Q: The target is a bacterial DUF4253 domain-containing protein, and the sequence used may be just one domain of it.

Target: MSARQELLDLLERLDTRDPGHLPVVPLAAYFEGNDFEECIAPNQWGFGRPPIAELYARLAAIAEKPEVEGVYVGLHQDWGSALEDDSEWPAAENVHVLTSADVETVEGWLQGLECDGVGEGWPYGEHVDAPIPSEGHRVLTVFWD

Starting minibinder: MSPEERAALEKALPYFRKAAAKKKARVLKYFEENGIPPDSPEGRGMLAMMYERLAQFFGVPLN

In silico complex, binder last:
């Protein structure tokens, strides 16, 4: 089974669990096998955003930091288009960083990725299976418009 | 507005302003590269949409 199909199966399970909120998946579950340049932050592709492989490597490096307990990907409301079109990757809306670091520190880690802001929490709602930060950590959400 | 909502708004405002200033600079650069006058209907519309989307993300009302 391809990485793409494994991701779609996971997304369908999450959507069944909570159809009222967008799925949230681990970083590797979203990016393994993904070479679809417009799957996330498409407005920044060709305008300074690095290629998907470099974006993944940068986010994986953030996930390895001692201040970070996890990095996750929040899906776009149109992610389900990929169920009907195998030329698409499920669209993503956000990256979520579970961390003890402050917003300014996280912004520094994201330098060069062309994100438009970092905010606290789940701005579009919290899926029932969304990761829960440990004590001393919080969810910082990365936004591209 | 509840006291909790007001406190959340006051916490979010500095981050919203910072993000808006940064994004505005990038949008204005896009305008220059594409020949879009900022005070044209197209330019004003794009800036308004930028502020609306950032405001939604940060939970900041637009007045």
């Amino acid at each position: 089974m391809s990485a793409r199909q494994e991701l779609l199966d996971l997304l369908e399970r999450l959507d069944t669990r909570d159809p009222g909120h967008l799925p949230v998946v681990p970083l590797a579950a979203y990016f393994e096998g993904n070479d679809f340049e417009e799957c996330i932050a498409p407005n920044q592709w060709g305008f300074g955003r690095p290629p998907i492989a470099e974006l993944y490597a940068r986010l994986a490096a953030i996930a390895e930091k001692p201040e970070v307990e996890g990095v996750y990907v929040g899906l776009h409301q149109d992610w389900g288009s990929a169920l009907e079109d195998d030329s698409e990757w499920p669209a993503a809306e956000n990256v979520h960083v579970l961390t003890s670091a402050d917003v300014e520190t996280v912004e520094g880690w994201l330098q060069g990725l062309e994100c438009d802001g970092v905010g606290e929490g789940w701005p579009y709602g919290e899926h029932v299976d969304a990761p829960i930060p440990s004590e001393g950590h919080r969810v910082l959400t990365v936004f591209w418009d | 507005m509840s006291p909790e909502e007001r406190a959340a708004l006051e916490k979010a405002l500095p981050y919203f302003r910072k993000a808006a200033a940064k994004k505005k600079a990038r949008v204005l650069k896009y305008f220059e590269e594409n020949g879009i006058p900022p005070d044209s209907p197209e330019g004003r519309g794009m800036l308004a949409m930028m502020y609306e989307r950032l405001a939604q993300f940060f939970g900041v009302p637009l007045n």

A: All structures and outcomes here are model predictions, and none has been checked by experiment.

Q: The first design combines Y15Q, A19I and K23V in the binder's first helix. Y15 rests against target V103, A19 grazes target D116 and G117, and K23 forms a salt bridge with D116. What happens?

A: The combination is predicted to be deleterious, so the starting design remains the running best. The binder cannot be placed reliably on the target. Losing the salt bridge may contribute, but no single substitution can be blamed.

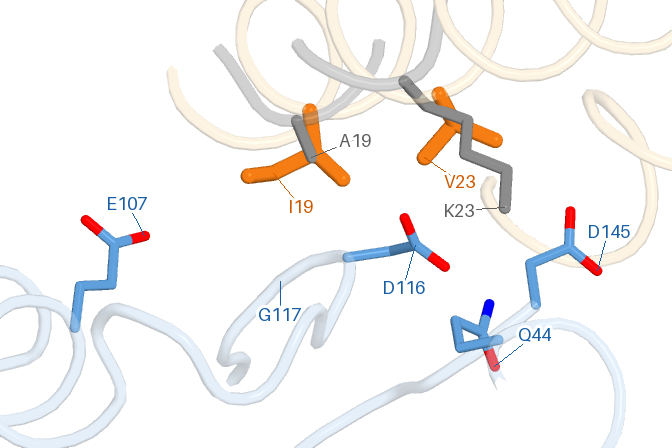
K23V and A19I near target Q44, E107, D116, G117 and D145, with old side chains in gray, new ones in orange and target residues in blue. These views use one predicted model apiece and draw its polar contacts as dashes; some don't hold up in repeat predictions, and the text doesn't count them.

Q: In the binder's second helix, F57 lies against target G119, P123, Y124, T141 and F143. What does F57D do?

A: It ranks lower and is dropped. The binding mode becomes uncertain, probably because a short, charged aspartate cannot replace an aromatic ring on this largely nonpolar patch.

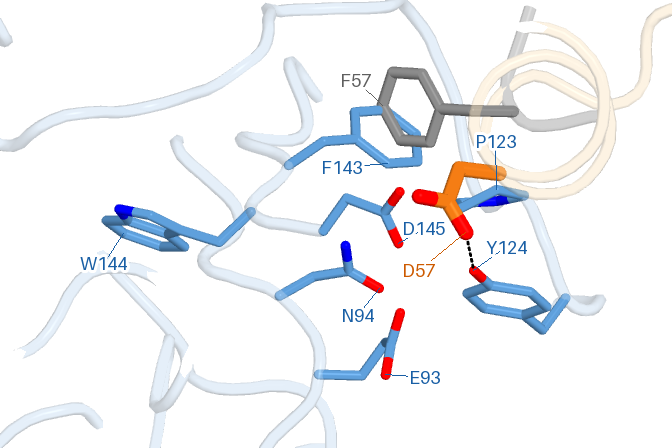
F57D with target residues including P123, Y124 and F143.

Q: Its neighbor F58 sits against target V118. How does F58I fare?

A: It comes out behind in the prediction, with no dependable placement, so F58 stays. Isoleucine is also hydrophobic, which suggests that the ring's shape or reach matters against this target strand.

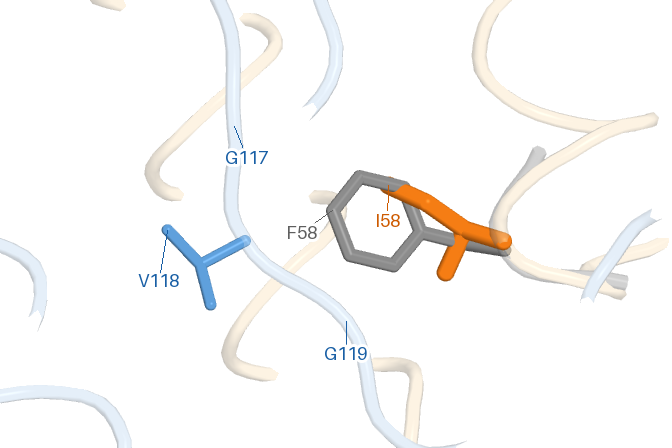
F58I, overlaid on the earlier design's pose, with target G117, V118 and G119.

Q: Binder K11 forms a salt bridge with target E120 and lies near the like charge of target R138. What about K11R?

A: It is predicted to be beneficial and becomes the running best. R11 keeps the E120 bridge, and the close approach to R138 disappears, although binder R53 loses a bridge to target E93. Arginine may reach the glutamate with less repulsion from R138.

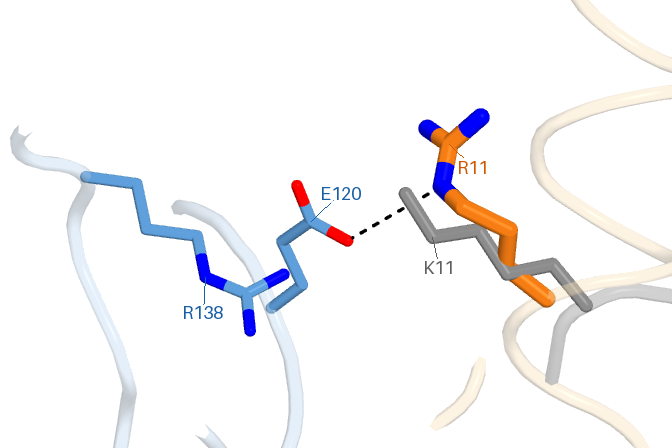
K11R with target E120 and R138.

Q: Binder R26 forms salt bridges with target E114 and D116. How does R26K compare?

A: It ranks higher and is carried forward. K26 makes the same bridges, while binder K23 gains contact with target D145. The slimmer lysine may let nearby residues settle better, though the contacts offer no clear explanation.

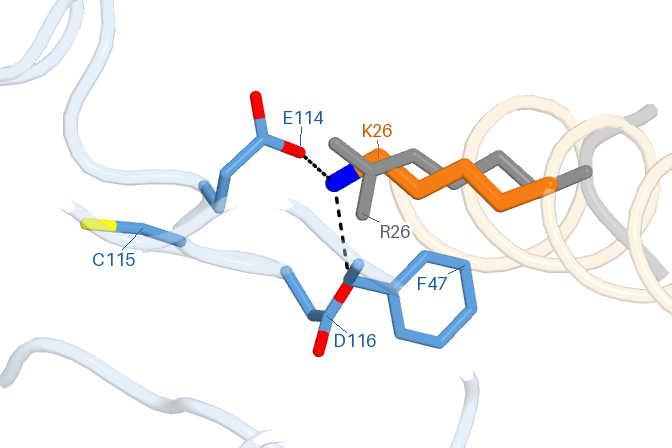
R26K with target F47, E114, C115 and D116.

Q: Next is Y15H, at the binder tyrosine that leans on target V103. What is the outcome?

A: This design comes out ahead in the prediction and is the new running best. H15 still meets V103, and binder K18 gains a salt bridge with target E104. A smaller ring may give that lysine easier access to the acidic helix.

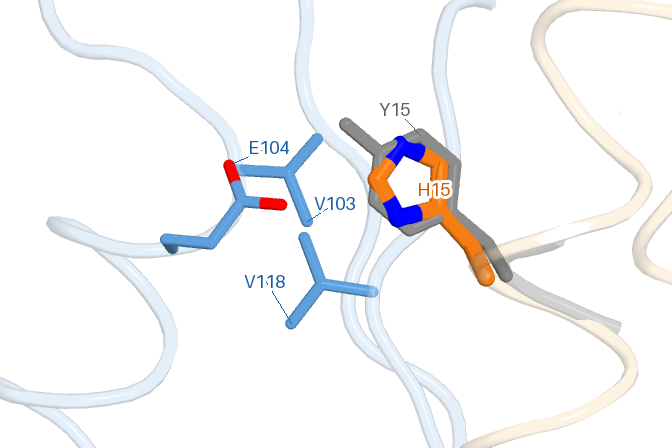
Y15H with target V103, E104 and V118.

Q: Binder K18 now bridges target E104 and E107. What does K18R do?

A: It is expected to make a stronger binder, and it is kept. R18 retains both bridges and also lies against E104. Arginine's broad, flat charged group is probably well suited to spanning neighboring glutamates.

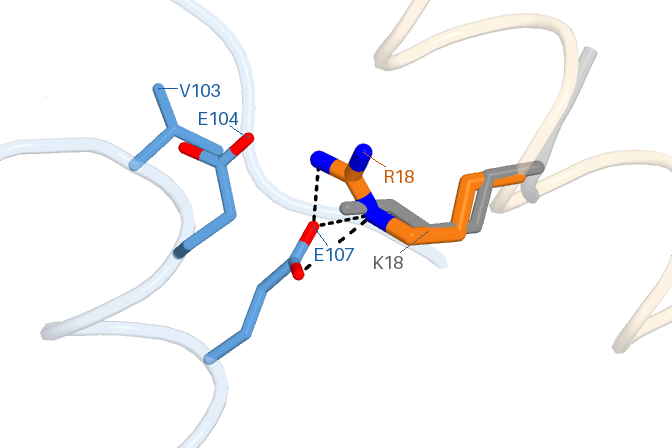
K18R with target V103, E104 and E107.

Q: Binder L54 contacts the ring of target F143. How does L54I fare?

A: It is predicted to be neutral, so leucine stays. I54 meets the same ring, and binder R18 fits more closely against target E107. This spot seems to accept nonpolar side chains of different shapes.

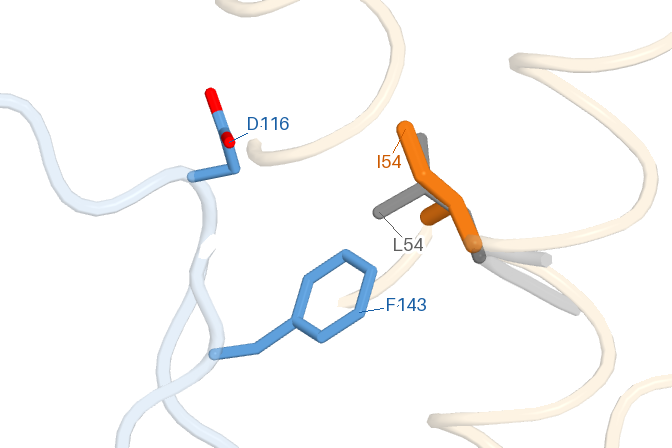
L54I with target D116 and F143.

Q: What about F57R, replacing the binder ring that covers the patch around target P123, Y124 and F143?

A: It ranks far lower and is discarded. No reliable arrangement of the complex emerges. Since aspartate also does poorly here, the patch probably wants a nonpolar partner rather than a charge of either sign.

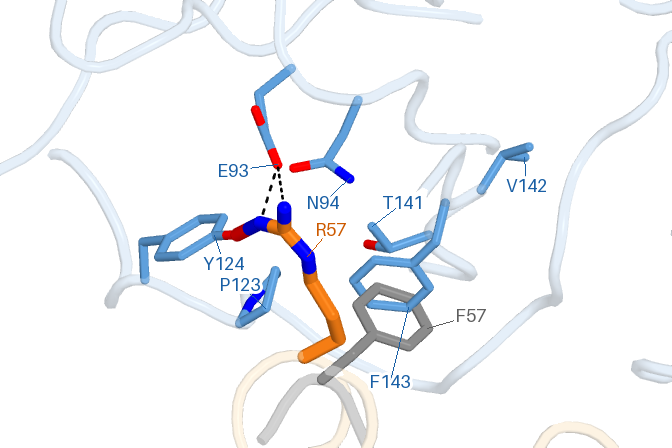
F57R with target residues including P123, Y124, T141 and F143.

Q: Binder K23 both lies against target D116 and forms a salt bridge with it. What follows from K23L?

A: The design is expected to be a weaker binder, so lysine stays. L23 still touches D116 but cannot pair with its charge, suggesting that contact alone is not enough.

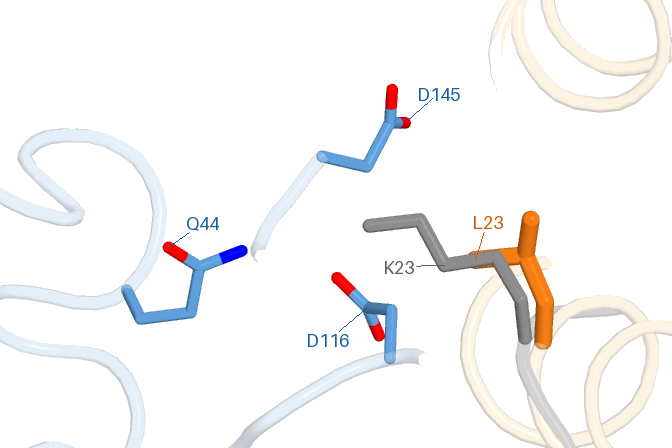
K23L with target Q44, D116 and D145.

Q: Binder K22 only brushes target C115. What does reversing its charge with K22E do?

A: The prediction is about level, and the running best is unchanged. E22 makes no lasting contact with the target, so this position probably lies too far toward the edge for its charge to matter much.

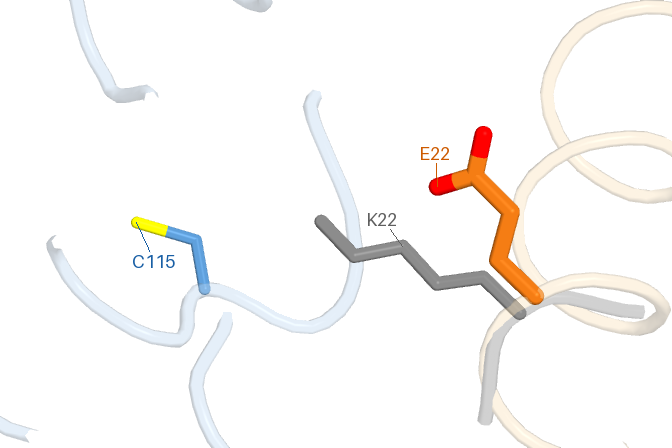
K22E with target C115.

Q: How about K23H, at the binder lysine paired with target D116?

A: It comes out far behind in the prediction and is not kept. H23 touches and hydrogen-bonds to both target D116 and D145, but the salt bridge is gone. Histidine is mostly uncharged at neutral pH, and hydrogen bonds apparently cannot replace a full positive charge between these aspartates.

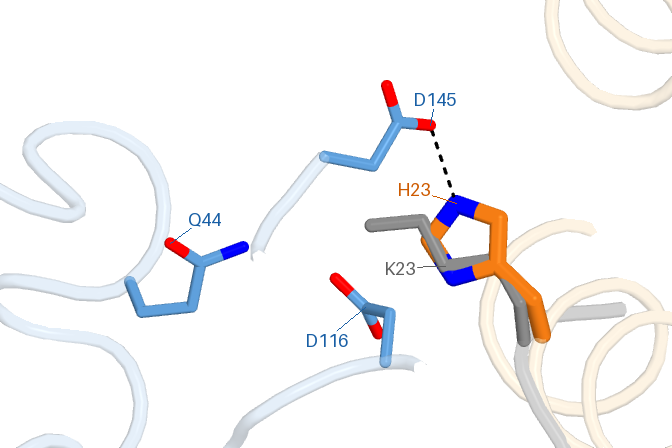
K23H with target Q44, D116 and D145.

Q: Binder K26 bridges target E114 and D116 and hydrogen-bonds to the E114 backbone. What happens with K26Y?

A: It is predicted to be deleterious, and K26 remains. Tyrosine only skims target F47 and E114, giving up the bridges and the hydrogen bond. With arginine and lysine both ahead of it, positive charge looks like the requirement.

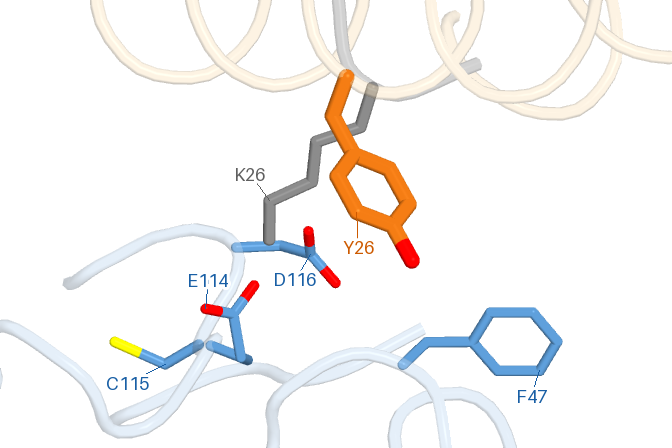
K26Y with target F47, E114, C115 and D116.

Q: Binder F58 rests on target V118 and G119 in the running best. How does F58M compare?

A: It ranks much lower and is dropped. M58 hardly reaches those residues, and binder F57 loses contact with target G119 and Y124. Together with the isoleucine result, this suggests that a flat ring suits the glycine-rich strand and helps seat its neighbor.

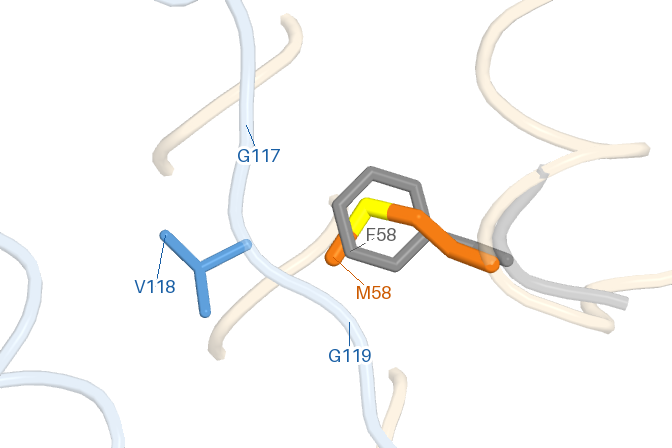
F58M with target G117, V118 and G119.

Q: Binder Q56 makes only glancing contact with target Y124. What does Q56L do?

A: It is predicted to be neutral, so glutamine stays. L56 does settle against Y124, but an added contact at the rim seems to bring little.

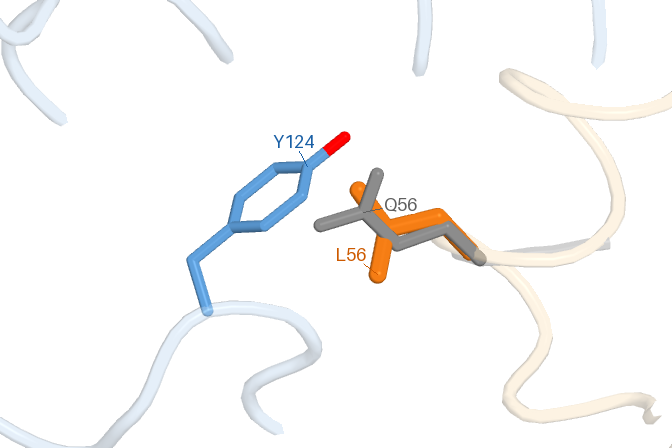
Q56L with target Y124.

Q: The next design combines K22G, L54M and Q56D. Binder K22 brushes target C115, L54 meets target F143, and Q56 grazes target Y124. How does it fare?

A: It ranks higher, and all three substitutions enter the running best. G22 has no persistent target contact, M54 still meets F143, and D56 still only grazes Y124. The gains appear elsewhere: binder K23 lies against target D145, K26 hydrogen-bonds to the target's C115 backbone, and F58 reaches target G117. The binder may sit a little more snugly, but no substitution can be credited individually.

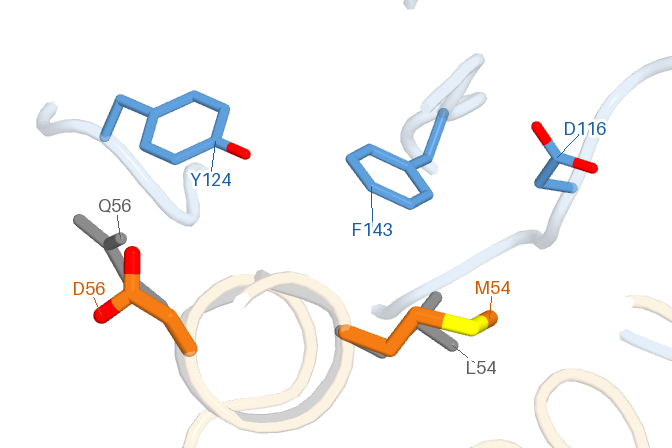
L54M and Q56D with target D116, Y124 and F143.

Q: Binder K23 now touches target D116 and D145, with a salt bridge to D116. What about K23Y?

A: It is predicted to be strongly deleterious, so K23 is retained. The binder's position on the target becomes uncertain. Like leucine and histidine, tyrosine lacks a full positive charge, which is the likely common cause, and its bulk may add to the problem.

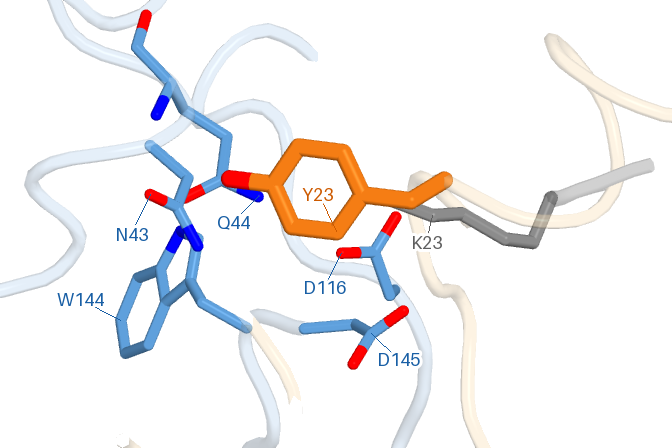
K23Y, overlaid on the earlier design's pose, with target residues including Q44, D116 and D145.

Q: Binder R18 lies against target E104 and E107 and forms salt bridges with both. What does R18Q do?

A: It comes out behind in the prediction, and arginine stays. Q18 holds no consistent target contact, and binder F58 loses touch with target G117. Glutamine probably lacks both the charge and the reach to engage these glutamates.

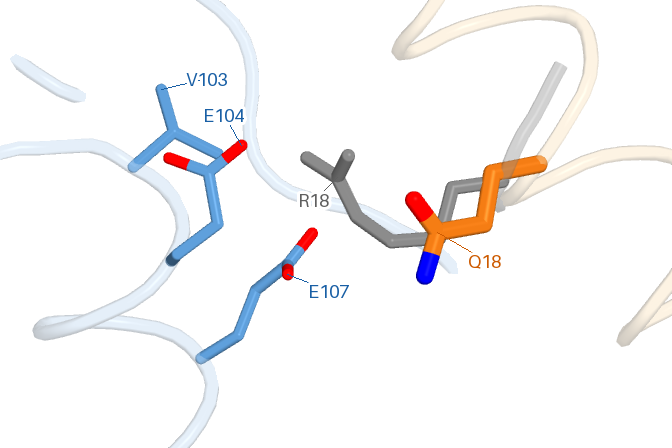
R18Q with target V103, E104 and E107.

Q: Which design is best overall?

A: The one carrying K11R, Y15H, K18R, K22G, R26K, L54M and Q56D. It ranks far higher than the start, and its interface is predicted with confidence.

Final minibinder: MSPEERAALERALPHFRRAAAGKKAKVLKYFEENGIPPDSPEGRGMLAMMYERMADFFGVPLN

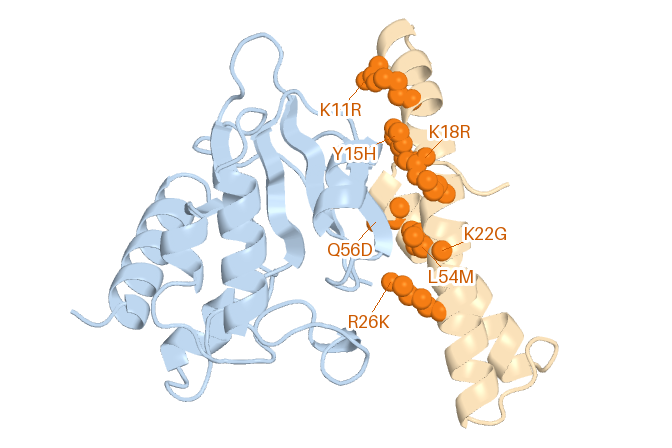
The whole final complex, with the target in pale blue, the binder in pale orange and side chains that differ from the start as orange spheres.

Q: What does this target want from a binder?

A: The predictions favor an aromatic core flanked by positive charges. On the binder's second helix, F57 covers the patch formed by target G119, P123, Y124, T141 and F143, while F58 lies along target G117 to G119. Position 54, against target F143, accommodates leucine, isoleucine or methionine. Binder R53 pairs with target D145, though it is never varied.

On the first helix, the predictions favor arginine at 11 for target E120, arginine at 18 for E104 and E107, lysine at 23 for D116, and lysine at 26 for E114 and D116. Histidine is preferred to tyrosine at 15, against target V103. Binder positions 22 and 56 look tolerant.

They disfavor a charge at 57, an aliphatic replacement for the ring at 58, and removal of the positive charge at 18, 23 or 26, even when the replacement still touches the target or hydrogen-bonds to it.